# Designing a minibinder against a Capnocytophaga Roadblock/LAMTOR2 domain protein

The site on this Roadblock/LAMTOR2 domain-containing protein from Capnocytophaga posed a mixed chemical problem. It combined a strand edge, whose backbone offered hydrogen bonds, with a helix and loop that interspersed greasy and acidic side chains.

Target sequence: MILDELKKYADQMGSQLSGILSVSFIGTENGQILYNQSFSGLDYSATAKFEAEIVKNALQEIKYIDNINEDSLREITISNEEQIHLIYVSKDFDYLIHLITDATKVNYGVLSVIHKQCYSAMTQVVTFNTLQTELYTKVTSEAPKKESHFRKLFFS

Starting 86-residue binder: DDDDDDEKLAKALLKLAKRAKKKGAKSLSIKMVDGDGNTARLIFDFNGNQVKVIYEGPKKSSLFSLFKRILKKIKKKFPKFDFVIN

Predicted structure:
């Protein structure tokens, strides 16, 4: 399931890097939290949702600019001496990955490598699950209102 | 209307920068890649009384042209900031 893959990404980031405080997956359509995990015991979901909303608004403006589109915006960082917030843009799943990190503990060069590895692994497995969805579609063929079933899977 | 789109993007980036500054951020970095594979960053530096806006990337890119247009719009709203090209 997609939620298991989101959790696996978060677990891998938290276990392979010291100083990860929070991982959030936020849908770009409605700004909804798809998955959130705290490694600090604090709830950062409100901060993650607010920062993701601002990035979503910037993405909406970029798509109207010639030779630049939504997939051109890759990463936003917001930094101070205590924390660095990283926001990665994913077009394939219409979501953002929001990280909050302890600026004094995280090696950001290593974080970049681990992120790419974990993200790549996550997206490969989602691709492999497409066949099961098609099998269920053939068995349950009906009226073409199946978007609501797909969204229900995302939020269950 | 290209000028209207640039204005909307400038406003969105300004909202992000103002929020970051209000939350005590020392910097905000935005990384972009264009269709030719050029990578660039637009960096808002909040140290000191002025907000410095820094472009890091190739000058022969659609990103540089875009950021120059965006910075003109931002300058109208923050007349004391400096633009630095690396």
């Amino acid at each position: 399931m997609i939620l298991d893959e989101l959790k696996k990404y978060a677990d891998q980031m938290g276990s392979q890097l010291s100083g990860i405080l929070s991982v959030s997956f936020i849908g770009t359509e409605n700004g909804q939290i798809l998955y959130n995990q705290s490694f600090s015991g604090l709830d950062y979901s409100a901060t993650a949702k607010f920062e993701a909303e601002i990035v979503k608004n910037a993405l909406q403006e970029i798509k109207y600019i010639d030779n630049i589109n939504e997939d051109s915006l890759r990463e936003i960082t917001i930094s101070n001496e205590e924390q660095i917030h990283l926001i990665y843009v994913s077009k394939d799943f219409d979501y953002l990955i929001h990280l909050i990190t302890d600026a004094t503990k995280v090696n950001y060069g290593v974080l970049s490598v681990i992120h790419k590895q974990c993200y790549s692994a996550m997206t490969q497995v989602v691709t492999f699950n497409t066949l099961q969805t098609e099998l269920y579609t053939k068995v349950t063929s009906e009226a073409p209102k199946k978007e609501s079933h797909f969204r229900k899977l995302f939020f269950s | 209307d290209d000028d209207d789109d640039d204005e909307k993007l400038a406003k969105a980036l300004l909202k992000l920068a103002k929020r970051a500054k209000k939350k005590g951020a020392k910097s905000l970095s935005i990384k972009m890649v264009d269709g030719d594979g050029n990578t660039a960053r637009l960096i808002f530096d909040f140290n000191g009384n002025q907000v410095k806006v820094i472009y890091e990337g190739p000058k022969k890119s659609s990103l540089f042209s875009l950021f120059k247009r965006i910075l003109k719009k931002i300058k109208k709203k923050f007349p004391k900031f400096d633009f630095v090209i690396n």

The binder paired its first strand with the target's strand edge and laid two helices against the neighbouring surface. Each round mutated the best design so far, called the reference. All structures and effects on binding were computed predictions, and none was measured.

## The helices and the paired strand

Round 1 tested Lys8Tyr in the binder's first helix, where the lysine had packed against target Glu61. With this mutation, the binder ranked alongside the reference in predicted binding. The tyrosine only grazed Glu61, suggesting that the lysine's contact mattered little. The reference was unchanged.

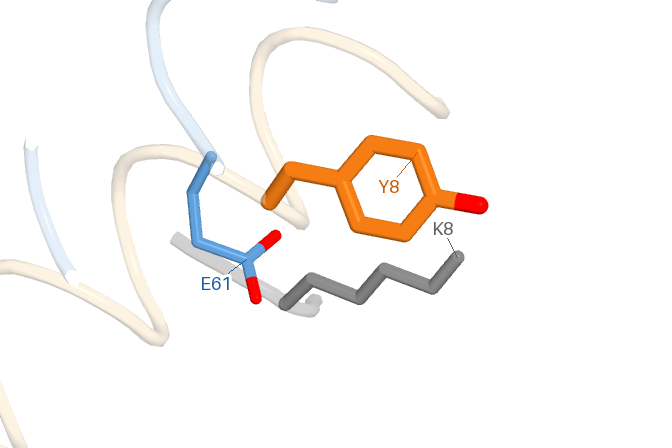
Lys8Tyr beside target Glu61, with the old side chain gray, the new one orange and target residues blue. The close-ups each come from a single predicted structure, whose polar contacts are dashed; the text follows the consensus of the predictions, so the two can differ.

Round 2 introduced Met32Asp in the first strand, where the methionine had rested on target Ser72 and Leu73. With it in place, the binder was predicted to underperform the reference by a wide margin. The aspartate hydrogen-bonded to Ser72 but lost the Leu73 contact, the pose shifted, and binder Lys31 lost its backbone bond to target Arg74. A short, charged group probably suited this greasy patch poorly, and it was dropped.

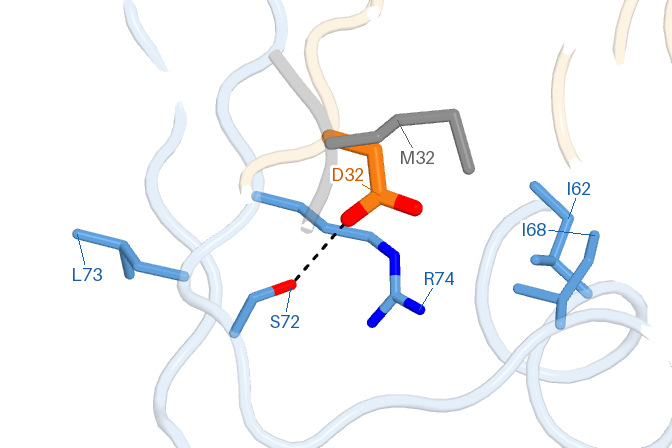
Met32Asp among target Ile62, Ile68, Ser72, Leu73 and Arg74.

Round 3 combined Leu16Gly/Leu63Gln, one in each helix, replacing leucines that had packed on target Ile54 and Ile68, respectively. Owing to the pair, the modelled complex weakened greatly. Gly16 hardly reached Ile54, Gln63 made no stable contact, and binder Leu66 lost its packing on Ile68. Lost hydrophobic contact and glycine's poor helix propensity were plausible causes, though the mutations could not be separated. Neither was kept.

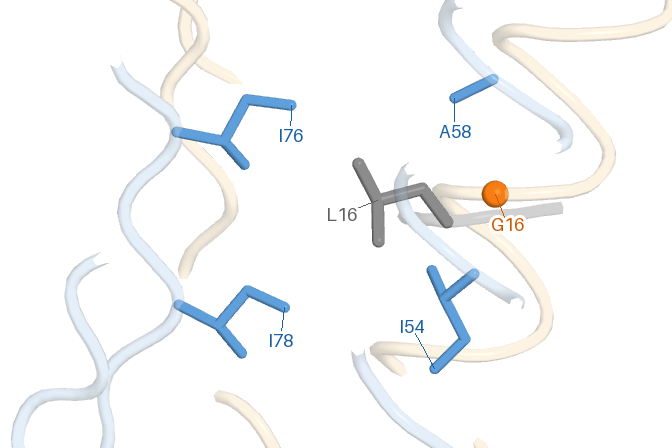
Leu16Gly with target Ile54, Ala58, Ile76 and Ile78.

## The first strand and its approach

Round 4 placed Ala25Pro in the loop before the first strand, where the alanine had lightly touched target Ile78, Ser79 and Asn80. The predicted effect on binding, judged against the reference, was a large reduction. No reliable pose emerged, and the mutation was discarded. Proline's rigid backbone may have distorted the entry into the strand.

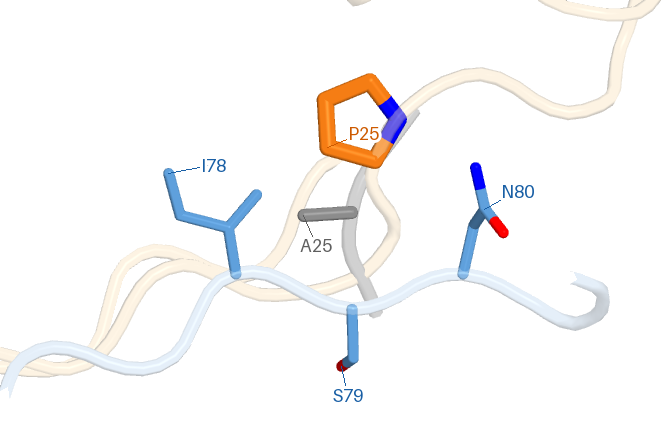
Ala25Pro beside target Ile78, Ser79 and Asn80.

Round 5 paired Ala25Ile/Ser27Thr, changing the same alanine and a strand serine whose backbone bonded to target Ser79. With both, the binder likely ranked below the reference. Ile25 packed on target Ile78 and Thr27 preserved the backbone bond, so the contacts did not explain the decline. Both were set aside.

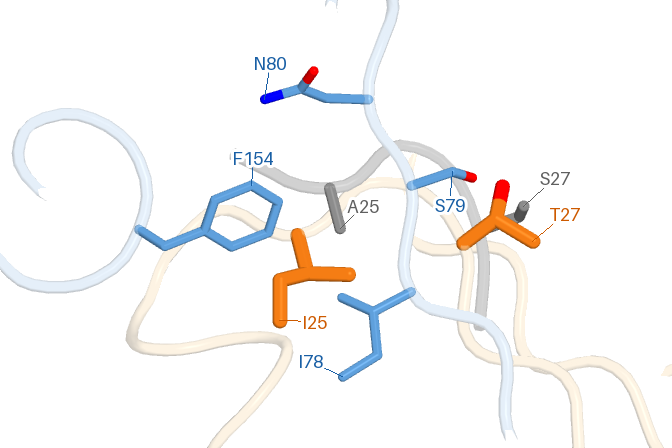
Ala25Ile/Ser27Thr near target Ile78, Ser79, Asn80 and Phe154.

Round 6 made Leu28Pro/Met32Arg in the first strand. The leucine had skimmed target Ile76, Thr77 and Ile78, while the methionine had packed on Ser72 and Leu73. With these in place, predicted binding fell far short of the reference. The rejected variant could not be placed with confidence. Proline lacks the amide hydrogen used in sheet pairing, and arginine brought charge to a greasy patch, so either could have been responsible.

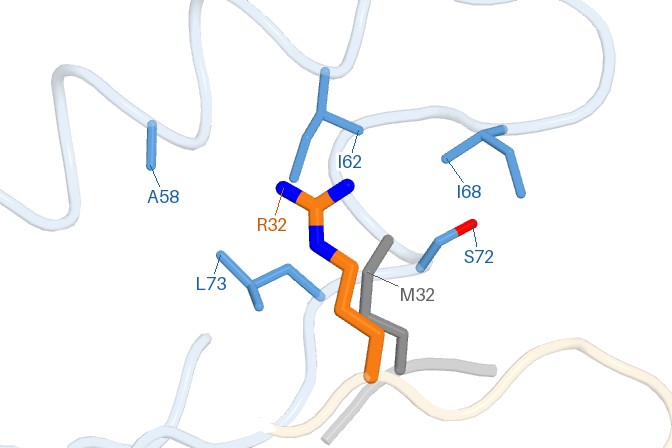
Met32Arg, laid onto the earlier design's pose, near target Ile62, Ile68, Ser72 and Leu73.

Round 7 tested Lys31Leu, at a strand position that made backbone bonds to target Arg74 and Glu75 and packed on Glu75. Owing to this mutation, the modelled complex strengthened. Leucine kept those contacts and also packed on Arg74. Binder Gly35 gained a backbone bond to target Asn67, although binder Ile30 lost its packing on target Ile76. Leucine probably covered the aliphatic stems of Arg74 and Glu75 without placing a positive charge beside the arginine. This design became the reference.

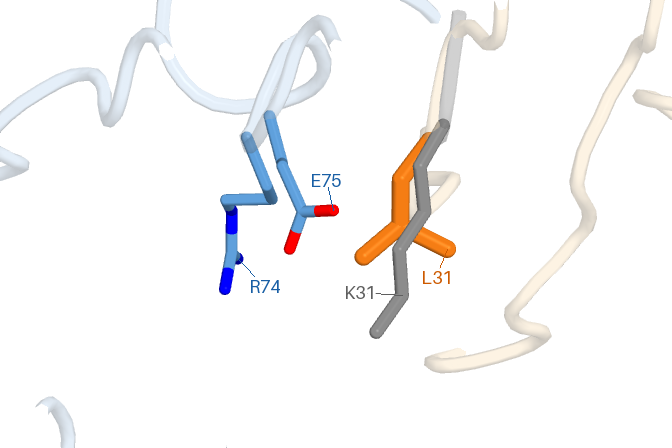
Lys31Leu against target Arg74 and Glu75.

Round 8 introduced Ser29Ile/Met32Leu. The serine's backbone had paired with target Thr77, and the methionine had contacted Ser72 and Leu73. The predicted effect on binding was a reduction relative to the reference. Ile29 retained the pairing, but Leu32 packed only on Leu73, and binder Arg41 lost its salt bridge to target Glu75. Leucine may have lacked methionine's reach, though Ile29 could also have contributed. Neither was retained.

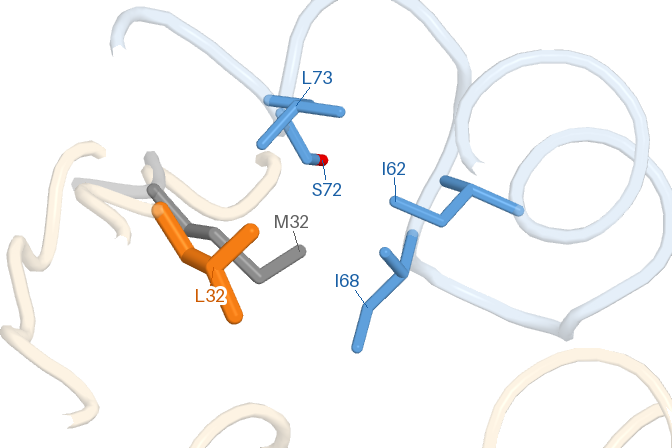
Met32Leu among target Ile62, Ile68, Ser72 and Leu73.

## The first helix and the sheet

Round 9 made Ala12Ile/Lys15Arg in the first helix. The alanine had packed on target Ala58 and Glu61, whereas the lysine had no persistent target contact. With the pair, the binder ranked above the reference in predicted binding. Ile12 kept both contacts, and Arg15 formed a salt bridge with Glu61. Binder Asp5 gained a hydrogen bond to the backbone of target Asp66, despite their like charges, while binder Leu9, Leu16 and Gly35 each lost a contact. Fuller packing, the salt bridge or both may have helped. The pair joined Lys31Leu in the new reference.

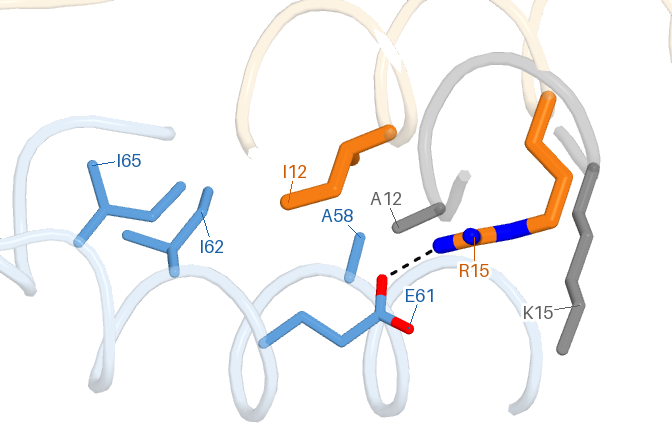
Ala12Ile/Lys15Arg facing target Ala58, Glu61, Ile62 and Ile65.

Round 10 tested Ile30Met, at a strand position then in marginal contact with target Leu73, Glu75 and Ile76. With it in place, the binder was predicted to underperform the reference. Met30 packed on Leu73, but binder Asp5 and Asp6 lost hydrogen bonds to target Asn67. The longer side chain may have nudged the first helix, and it was not adopted.

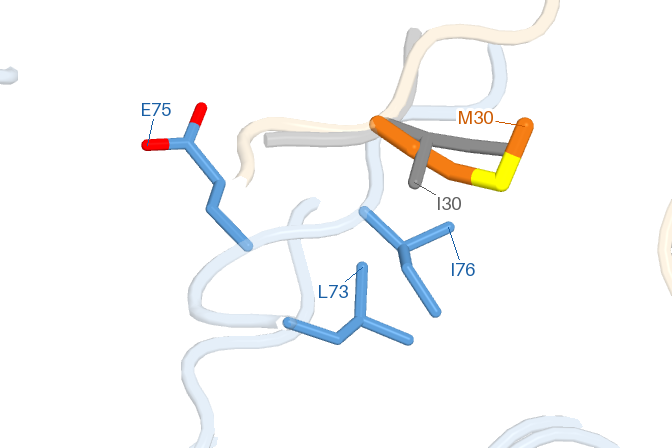
Ile30Met beside target Leu73, Glu75 and Ile76.

Round 11 introduced Leu28Asn, replacing the strand leucine that brushed target Ile76, Thr77 and Ile78. Owing to this mutation, the modelled complex weakened sharply. The binder took a different pose, with Asn28 loosely touching target Ile78, Ser79 and Asn80. Despite its sparse contacts, leucine probably held the strand in position, which neither asparagine nor the earlier proline appeared to do. Leu28 stayed.

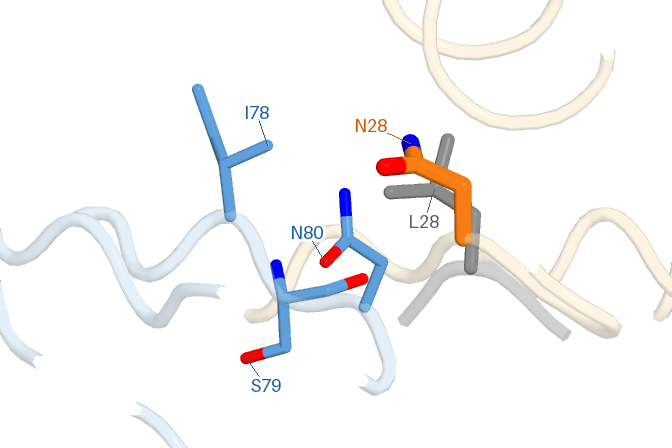
Leu28Asn near target Ile78, Ser79 and Asn80, with the old binder laid onto the new pose.

## The strands and the second helix

Round 12 combined Met32Leu/Gly35Pro. The methionine had lain on target Ser72 and Leu73, and the glycine, in the following loop, had grazed target Asn69. Against the reference, the predicted effect on binding was a large reduction. Leu32 again packed only on Leu73, Pro35 just reached target Asn67, and binder Asp5 lost its contacts with target Asp66. Proline may have strained the turn, but its share of the loss was not isolated. Both were discarded.

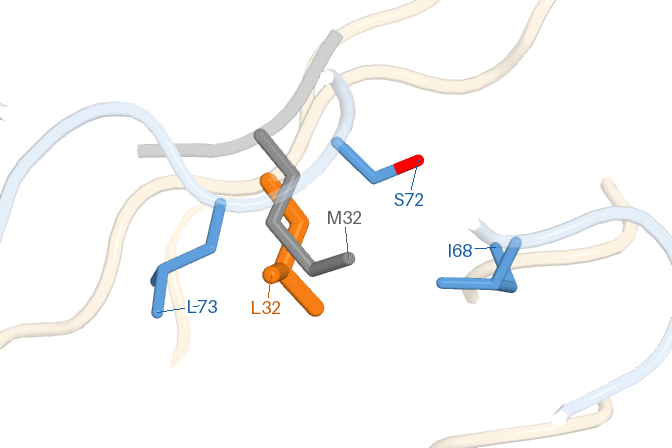
Met32Leu with target Ile68, Ser72 and Leu73.

Round 13 made Arg41Met/Leu66Asp. The arginine, in the second strand, had formed a salt bridge with target Glu75 and had hydrogen-bonded to and packed on target Tyr108. The leucine, in the second helix, had packed on target Ile68. With these mutations, the binder likely ranked far below the reference. Met41 scarcely touched Tyr108, and the new aspartate found no stable partner. Losing either the charge pair or the hydrophobic contact could have explained the result, and neither mutation was kept.

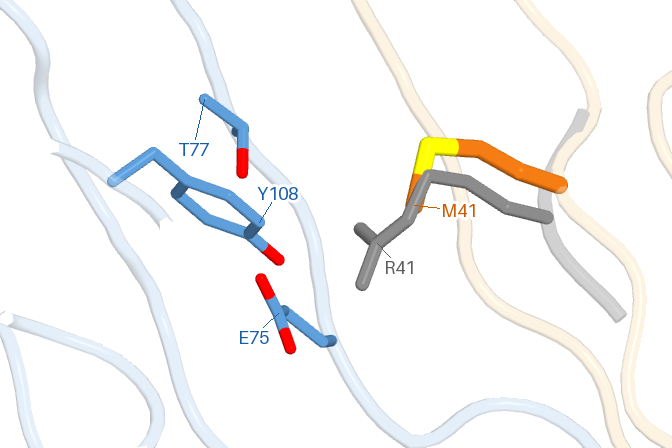
Arg41Met near target Glu75, Thr77 and Tyr108.

## The helix facing target Ala58

Round 14 tested Ile12Val, where the isoleucine had packed on target Ala58 and Glu61. With valine in place, the binder trailed the reference in predicted binding. Both contacts persisted, but binder Asp5 and Asp6 lost their hydrogen bonds to target Asn67. The smaller side chain may have seated the helix differently, so isoleucine was retained.

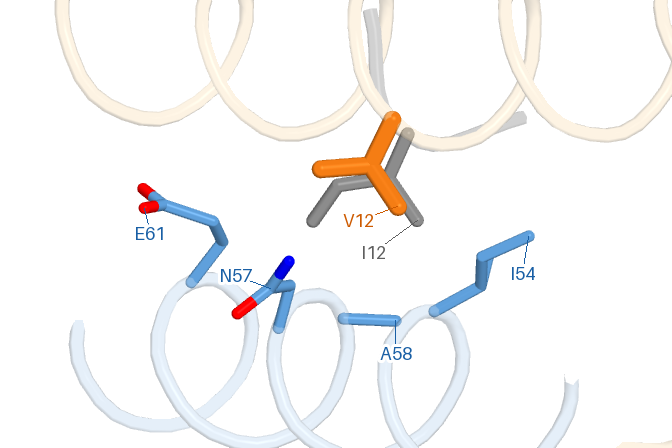
Ile12Val near target Ile54, Asn57, Ala58 and Glu61, with the old binder laid onto the new pose.

Round 15 tried Ile12Leu at the same contact with target Ala58 and Glu61. Owing to this mutation, the modelled complex weakened. The pose shifted, Leu12 packed on target Asn57 and Ala58, and binder Asp5 lost its contacts with target Asp66. Since leucine and isoleucine are isomers, shape probably mattered as well as size. The reference stood.

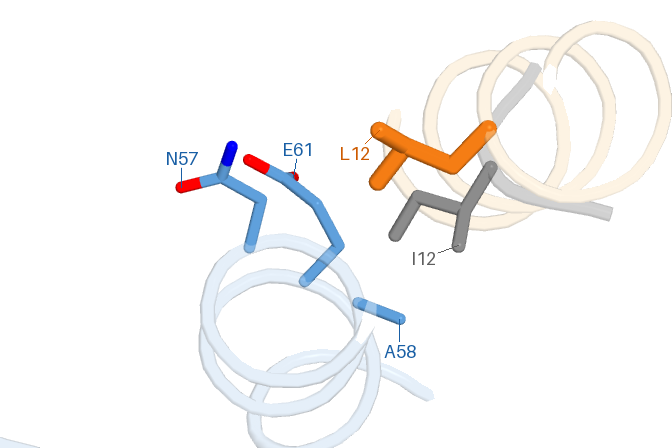
Ile12Leu near target Asn57, Ala58 and Glu61, with the old binder laid onto the new pose.

## The whole interface

The best design came from round 9 and carried Ala12Ile/Lys15Arg/Lys31Leu. It was predicted to bind far better than the starting design, with a confidently modelled interface.

Final sequence: DDDDDDEKLAKILLRLAKRAKKKGAKSLSILMVDGDGNTARLIFDFNGNQVKVIYEGPKKSSLFSLFKRILKKIKKKFPKFDFVIN

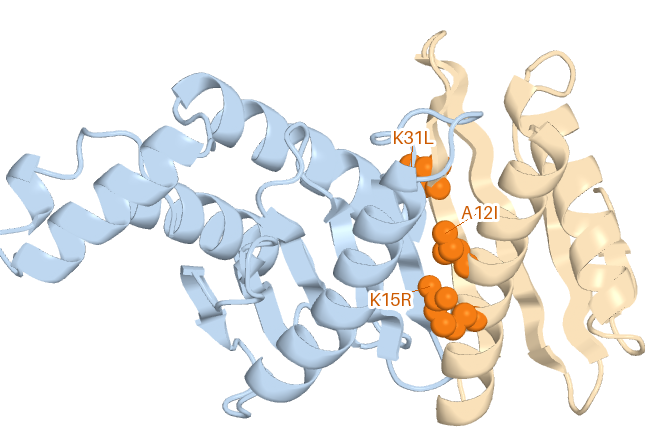
The final complex, with the target pale blue, the binder pale orange and side chains that differ from the start as orange spheres.

The predictions favored a binder strand, residues 26 to 33, paired with the target backbone at Ser72, Arg74, Glu75, Thr77 and Ser79. Along it, they preferred hydrophobic side chains: leucine at 28, isoleucine at 30, leucine at 31 over target Arg74 and Glu75, and methionine at 32 on target Ser72 and Leu73. In the first helix, isoleucine at 12 fitted target Ala58 and Glu61 better than valine or leucine, accompanied by Arg15 pairing with Glu61. On the evidence of paired mutations only, they also favored keeping the binder's helix leucines at 16, 63 and 66, and its Arg41 against target Glu75 and Tyr108.

The predictions disfavored proline in or beside the paired strand, polar or charged replacements at binder positions 28 and 32, and changes that cost binder Asp5 and Asp6 their hydrogen bonds to the target loop at Asp66 and Asn67.